The target is a UPF0033 domain-containing protein from Microbulbifer: MTNSSGPATADIPAAGLRADVTVDARRLPCPQPLLLMRRALRQQAAGTVVEVLATDSGSWRDFHSFAQLSGTQLLRAEQRQDHYCYWLRASE

Our starting design is a minibinder of 66 residues: SLVFRMVRAIEASKTPQEALRIGLDVLMAAPGSVEILRNGRRALAEKYPDDPELIRDFEELVEALQ

Predicted starting complex, target first:
């Protein structure tokens, strides 16, 4: 999909991103959501999309900084009303 | 030094999760440092000798940031 950044005027199409696996890391303190994410990604075939649910606000920095430094592919991050959601793609 | 401050902070930590938080912060500030791996592993093992999962978690973070 060439327009992942296309809806600059609307972020409604977030619903187009579907996860193959869900990791529930809500109510776990950082850095546990990050560790659960890594564990889940190790178990997946390349290309699998994992979503991670977290409530610790520190997860935002952890997921963004760790993905950038490690090369982990963070597809999207959202702040919802009562949790954060992160989508990551397993690599080879 | 950053390594020395990491070790002191781990020694002062009150839970394994706090110690791991400290280790991750330092790893992200200085990725690839052999000194952080060596000294972090030692400090974690000395402070929390009965938590082998802590060392595994720390080593996994180091490996991912190599």
């Amino acid at each position: 999909m060439t327009n992942s950044s296309g809806p600059a005027t609307a972020d409604i199409p977030a619903a187009g991103l579907r996860a193959d696996v869900t990791v529930d890391a809500r109510r776990l303190p950082c850095p546990q959501p990050l560790l659960l994410m890594r564990r889940a990604l190790r178990q997946q075939a390349a290309g699998t999309v994992v979503e991670v649910l977290a409530t610790d606000s520190g997860s935002w920095r952890d997921f963004h900084s760790f993905a950038q430094l490690s090369g982990t592919q963070l597809l999207r991050a959202e702040q919802r009303q009562d949790h954060y959601c992160y989508w990551l793609r397993a690599s080879e | 030094s950053l390594v020395f401050r990491m070790v002191r902070a781990i020694e002062a930590s009150k839970t394994p999760q706090e110690a791991l938080r400290i280790g991750l912060d330092v790893l992200m500030a200085a990725p690839g440092s052999v000194e952080i791996l060596r000294n972090g592993r030692r400090a974690l093992a000395e402070k929390y000798p009965d938590d082998p999962e802590l060392i595994r978690d720390f080593e996994e973070l180091v490996e991912a940031l190599q």

Let's begin with the site. On the target, Leu34, Leu35, Phe66 and Leu69 form a hydrophobic patch on helices, with Pro31 in a loop alongside. Around them lie Arg38, Arg39, Arg42, Arg61 and Asp62. The binder meets this surface with its second and fourth helices.

Every structure and every effect on binding here is computed, a judgment drawn from how a structure prediction model rates the interface, and none is measured. Each round makes one change to the best design so far, which we'll call the current lead.

## Round 1: Leu61→Met

We start on the binder's fourth helix, where Leu61 rests against the target's Leu35 and Phe66. With methionine in its place, predicted binding is essentially unchanged, and the starting design remains the current lead.

Methionine keeps those contacts and also reaches the target's Leu34 and Arg38. A flexible hydrophobic chain seems to be a fair substitute here, though touching more residues brings no evident advantage.

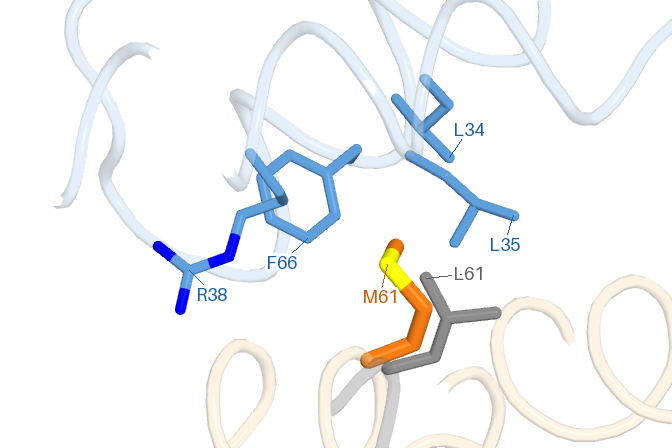
Binder Leu61→Met beside target Leu34, Leu35, Arg38 and Phe66, with the old side chain gray, the new one orange and the target's residues blue. These views use one predicted model apiece and draw its polar contacts as dashes; the description keeps to bonds found in a majority of the models.

## Round 2: Leu65→Trp

One turn along, binder Leu65 lies against the target's Phe66, Leu69 and Ser70. We make it tryptophan, and the variant ranks lower, so leucine stays.

Tryptophan still touches Phe66 and Leu69 but loses Ser70. Its broad, rigid ring probably fits this spot less well, and a new salt bridge from binder Glu60 to target Arg39 does not make up the difference.

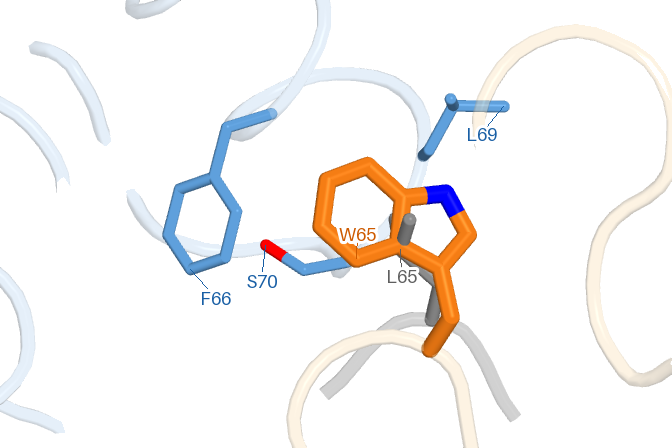
Binder Leu65→Trp with target Phe66, Leu69 and Ser70.

## Round 3: Asp57→Leu

Binder Asp57, also on the fourth helix, touches the target's Leu35 and forms a salt bridge with its Arg39. Replacing it with leucine gives a predicted loss, and we keep the aspartate.

Leucine preserves the contact with Leu35 but has no charge to offer Arg39. Losing that pairing is the likely cost, even though binder Glu60 picks up a salt bridge to the same arginine.

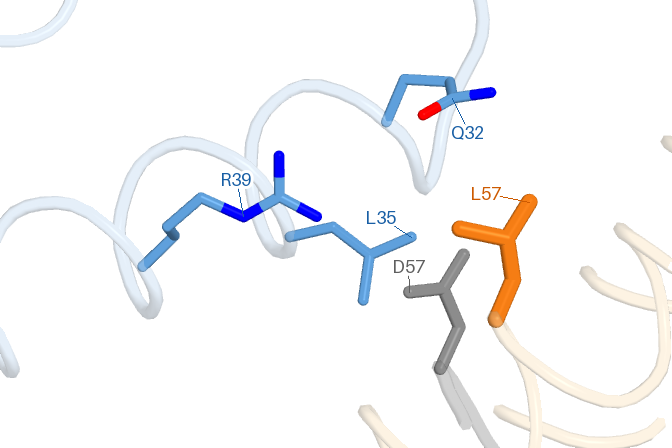
Binder Asp57→Leu near target Gln32, Leu35 and Arg39.

## Round 4: Glu60→Lys

Now we reverse a charge on the same helix, putting lysine where binder Glu60 pairs with target Arg42. Predicted binding is sharply reduced, and the change is dropped.

The model cannot place this variant with confidence, so we have no new contacts to read. Presumably a positive side chain is repelled by the arginines on this side of the site.

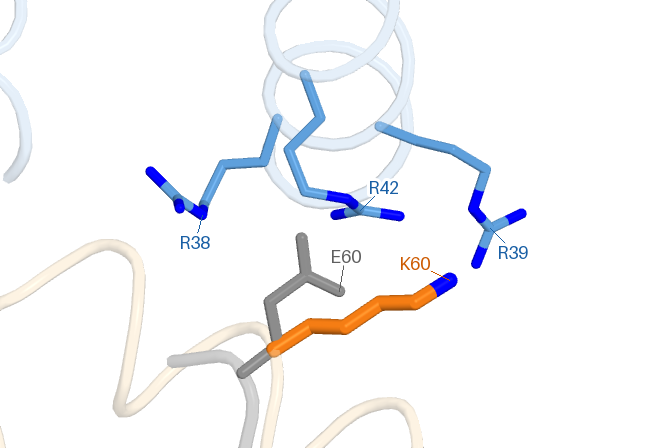
Binder Glu60→Lys, laid onto the earlier design's pose, with target Arg38, Arg39 and Arg42.

## Round 5: Arg21→Phe

On the second helix, binder Arg21 has mixed surroundings: it forms a salt bridge with target Asp62 but sits near the like charge of target Arg61. What happens with an uncharged phenylalanine? The variant ranks far lower, and arginine stays.

No reliable binding arrangement emerges. One reading is that the attraction to Asp62 matters more than the nearby repulsion, although the ring may also simply fit poorly.

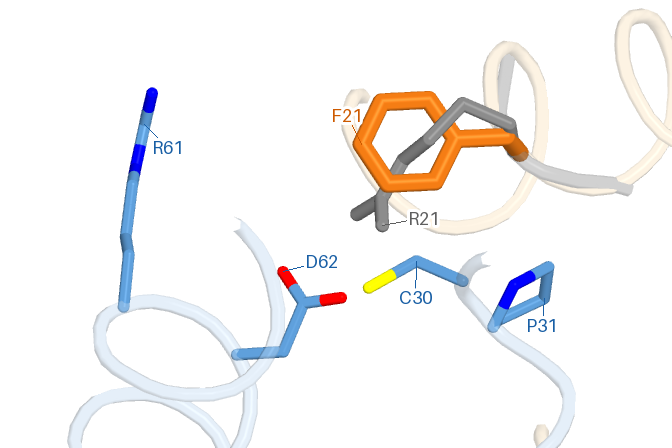
Binder Arg21→Phe among target Cys30, Pro31, Arg61 and Asp62.

## Round 6: Leu65→Arg

We return to binder Leu65, against the target's Phe66, Leu69 and Ser70, and try arginine. This design is expected to be a much weaker binder, so we set it aside.

Its position on the target is uncertain. Pressing a charge against a mostly nonpolar surface probably costs it favorable contact with water. Taken with the tryptophan result, this suggests a preference for a medium-sized hydrophobic residue.

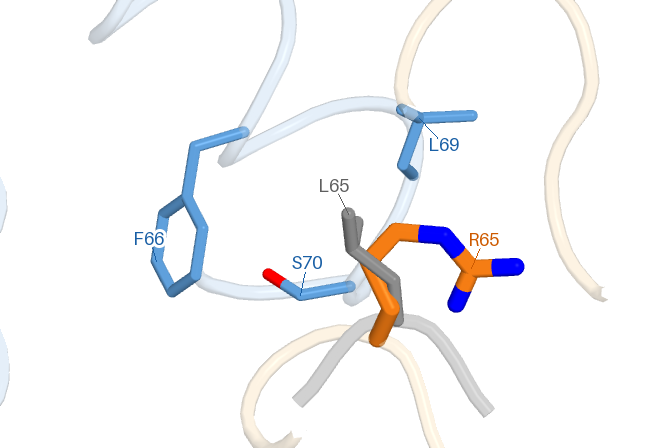
Binder Leu65→Arg beside target Phe66, Leu69 and Ser70.

## Round 7: Leu61→Arg

Next, arginine replaces binder Leu61, the neighbor of target Leu35 and Phe66. The result is a large predicted loss, and the current lead stands.

The model offers no dependable complex. Arginine is flexible, as methionine is, so the likelier trouble is its charged tip, which would enter a hydrophobic patch close to the target's own Arg38.

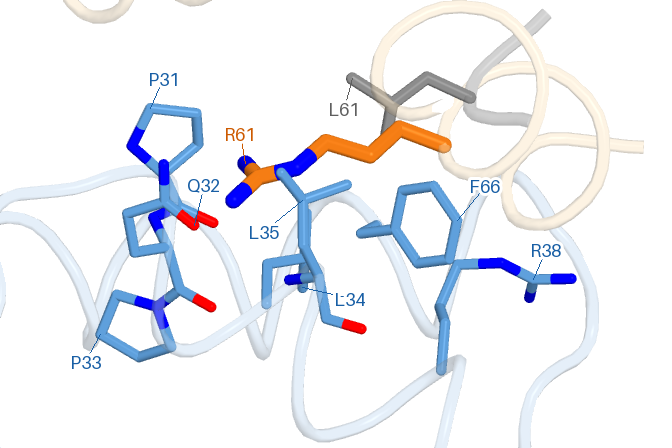
Binder Leu61→Arg, laid onto the earlier design's pose, with target residues including Leu34, Leu35, Arg38 and Phe66.

## Round 8: Leu61→Tyr

Staying with binder Leu61 and its partners, target Leu35 and Phe66, we try tyrosine. It underperforms in silico by a wide margin, and leucine is retained.

Again the placement is too uncertain to interpret. We can infer that a stiff ring with a polar hydroxyl is hard to fit where leucine and methionine both sit comfortably.

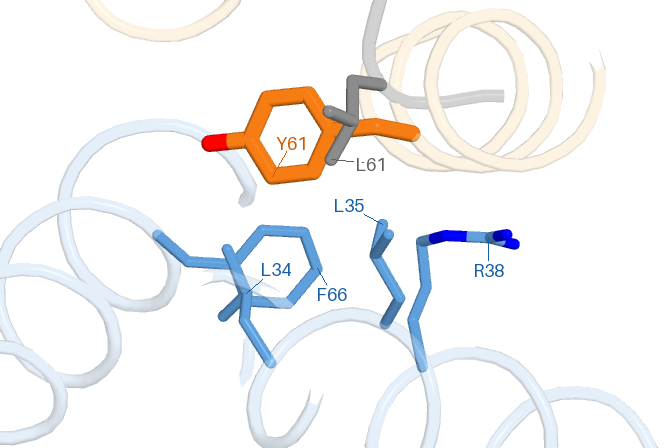
Binder Leu61→Tyr with target Leu34, Leu35, Arg38 and Phe66.

## Round 9: Leu20→Ala

Binder Leu20, on the second helix, leans on Pro31 in the target's loop. We trim it to alanine. Predicted binding is greatly improved, and this variant becomes the current lead.

Alanine still touches Pro31. Binder Arg21 now meets that proline too, while binder Leu24 loses touch with it, and binder Glu60 comes against target Arg38. Leucine may have been crowding the loop, with the smaller residue letting both helices settle more favorably.

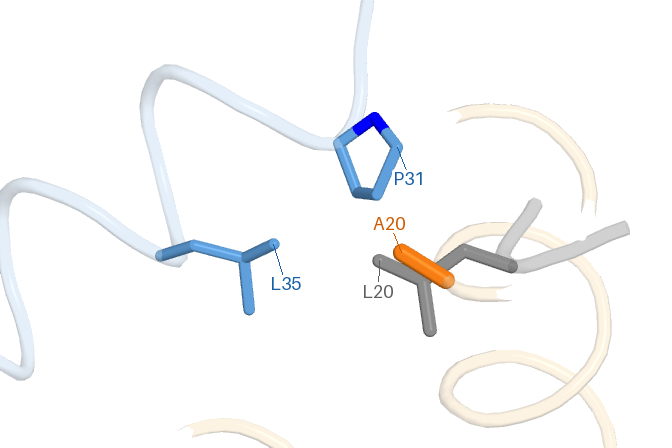
Binder Leu20→Ala near target Pro31 and Leu35.

## Round 10: Leu61→Tyr

With Ala20 in place, we again put tyrosine at binder Leu61, which still contacts target Leu35 and Phe66. The variant ranks far below the current lead and is not kept.

As before, the model finds no convincing way to seat it. Whatever adjustment Ala20 allows, it apparently does not make this position suitable for tyrosine.

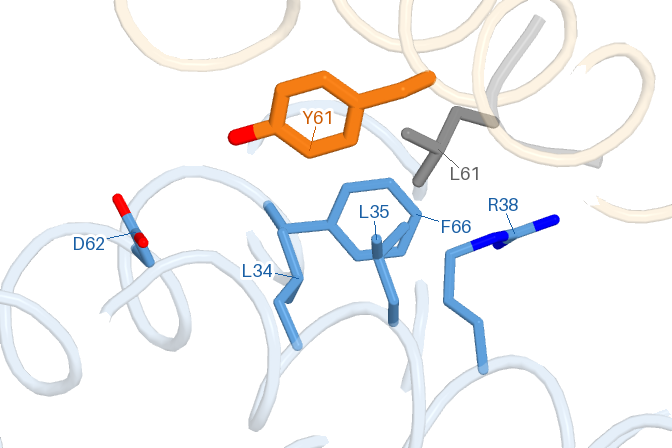
Binder Leu61→Tyr among target Leu34, Leu35, Arg38, Asp62 and Phe66.

## Round 11: Glu53→Gln

In the current lead, Glu53 on the fourth helix lies along target Arg39 and forms a salt bridge with it. Glutamine has nearly the same shape without the charge. The swap brings a predicted gain, and we carry Gln53 forward with Ala20.

Glutamine stays against Arg39 without the salt bridge, and binder Leu24 gains contact with target Phe66. These contacts don't fully explain the result. Perhaps a neutral amide is easier to shield from water, while binder Asp57 remains available to pair with the arginine.

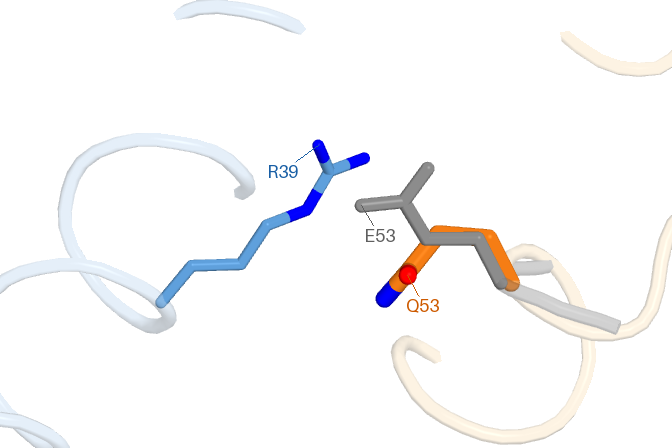
Binder Glu53→Gln beside target Arg39.

## Round 12: Gln53→Asn

Now we shorten that binder glutamine, which rests on target Arg39, by one carbon. The asparagine variant is expected to be a weaker binder, so Gln53 stays.

Asparagine only grazes Arg39. Binder Leu24 loses its packing with target Phe66, as binder Glu60 does with target Arg38, and binder Arg56 ends up near the like charge of target Arg42. Since both side chains are amides, reach seems to be what separates them.

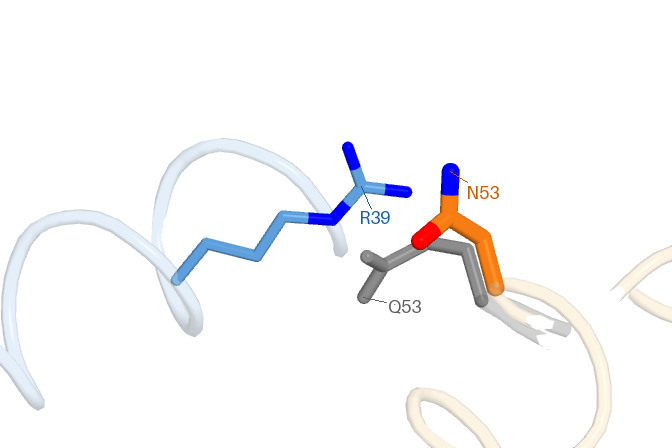
Binder Gln53→Asn with target Arg39.

## Round 13: Glu60→Arg

By now, binder Glu60 lies against target Arg38 and forms salt bridges with both it and target Arg42. With arginine here, we see a large predicted loss, and glutamate keeps its place.

There is no trustworthy pose to inspect. Still, lysine and arginine now tell the same story, which points to the cost of turning an attraction into a repulsion.

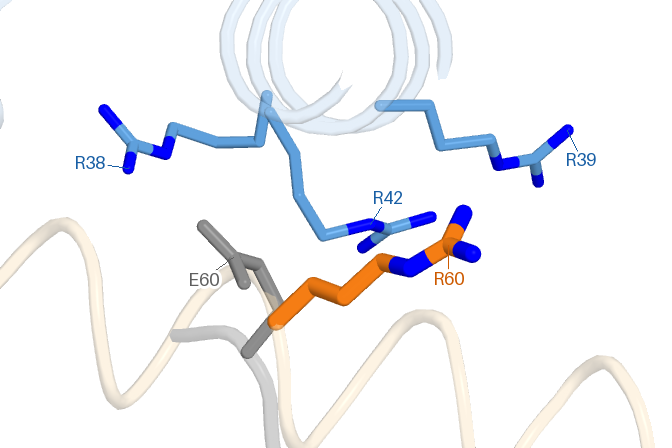
Binder Glu60→Arg, laid onto the earlier design's pose, near target Arg38, Arg39 and Arg42.

## Round 14: Gln17→Asn

Binder Gln17, early in the second helix, touches target Gln32. We shorten it to asparagine. This variant outperforms the current lead in silico and takes over, with Asn17 joining Ala20 and Gln53.

Asparagine keeps the contact and adds hydrogen bonds to Gln32 and to the backbone of target Cys30. The shorter chain probably holds its amide at a suitable distance for those bonds. Notice that the same substitution ranks lower at binder position 53: the useful length depends on where the partner sits.

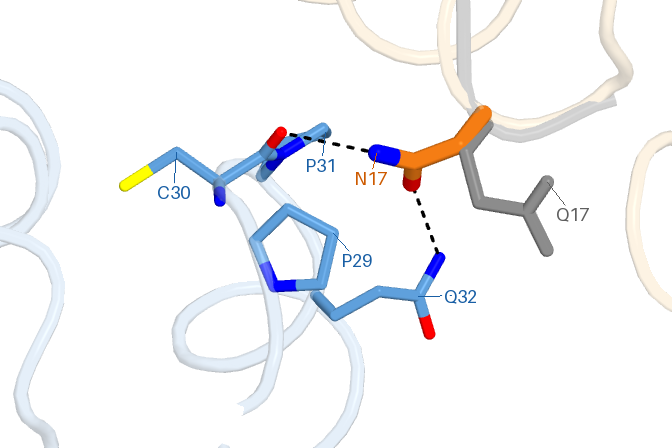
Binder Gln17→Asn alongside target Pro29, Cys30, Pro31 and Gln32.

## Round 15: Leu24→Arg

Further along the second helix, binder Leu24 sits against the target's Leu34 and Phe66. When it becomes arginine, predicted binding is greatly reduced, so we keep leucine.

The arginine leaves those partners for the target's Pro31 and Asp62, forming a salt bridge with Asp62 close to the positive target Arg61. Meanwhile, binder Arg21 loses its own hold on Pro31 and Asp62, and binder Asn17 no longer packs against target Gln32. The new salt bridge seems merely to displace an existing one, at the price of hydrophobic contact.

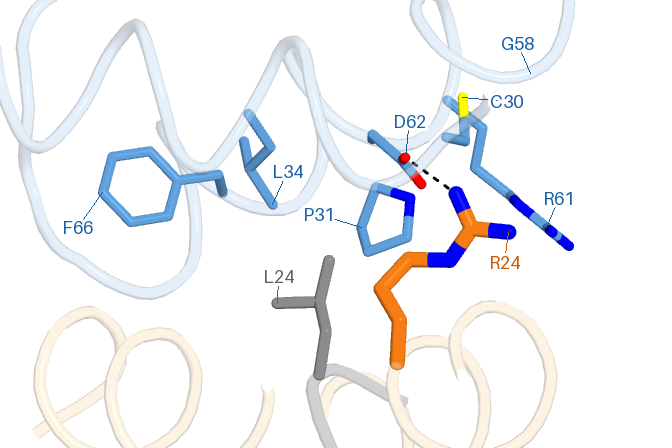
Binder Leu24→Arg with target residues including Pro31, Leu34, Arg61, Asp62 and Phe66.

## Round 16: Leu61→Arg

We revisit arginine at binder Leu61, still against target Leu35 and Phe66, now in the design carrying Asn17, Ala20 and Gln53. It ranks far lower, and the current lead holds.

The model again cannot settle on a complex. The changes elsewhere appear to leave this hydrophobic spot as unsuited to a positive charge as before.

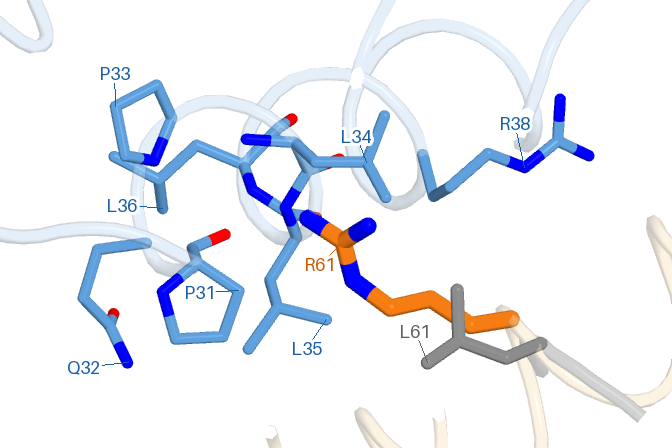
Binder Leu61→Arg, laid onto the earlier design's pose, with target residues including Pro31, Leu34, Leu35 and Arg38.

## What this target wants from a binder

The highest-ranked design of the series combines Gln17→Asn, Leu20→Ala and Glu53→Gln: SLVFRMVRAIEASKTPNEAARIGLDVLMAAPGSVEILRNGRRALAEKYPDDPQLIRDFEELVEALQ

It is expected to be a much stronger binder than the starting design, and its interface is modelled with confidence.

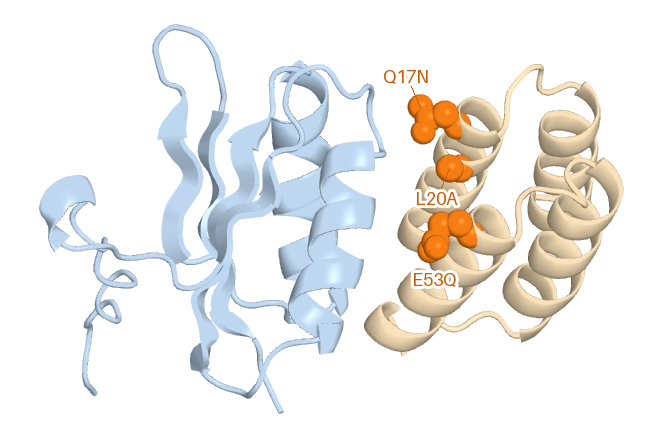
The whole final complex, with the target pale blue, the binder pale orange and the side chains that differ from the start as orange spheres.

The predictions favor a hydrophobic center, where binder Leu24, Met28, Leu61, Ala64 and Leu65 gather around target Phe66 and its neighbors. Leucine suits positions 24, 61 and 65, and methionine does about as well at 61. The results argue against arginine at any of these three, tyrosine at 61 and tryptophan at 65.

Around that center, they favor complementary charges: binder Asp57 for target Arg39, binder Glu60 for target Arg38 and Arg42, and binder Arg21 for target Asp62. Hydrophobic replacements at 21 and 57 rank lower, and a positive charge at 60 ranks far lower. Binder Asp25 and Glu63 also pair with target Arg61 and Arg42, respectively, though neither is varied here. Binder position 53 is the exception, preferring a neutral glutamine long enough to lie against target Arg39.

Finally, beside the target's loop, the predictions favor short side chains on the binder: alanine at 20 to sit against Pro31, and asparagine at 17 to hydrogen-bond with Gln32 and the backbone of Cys30.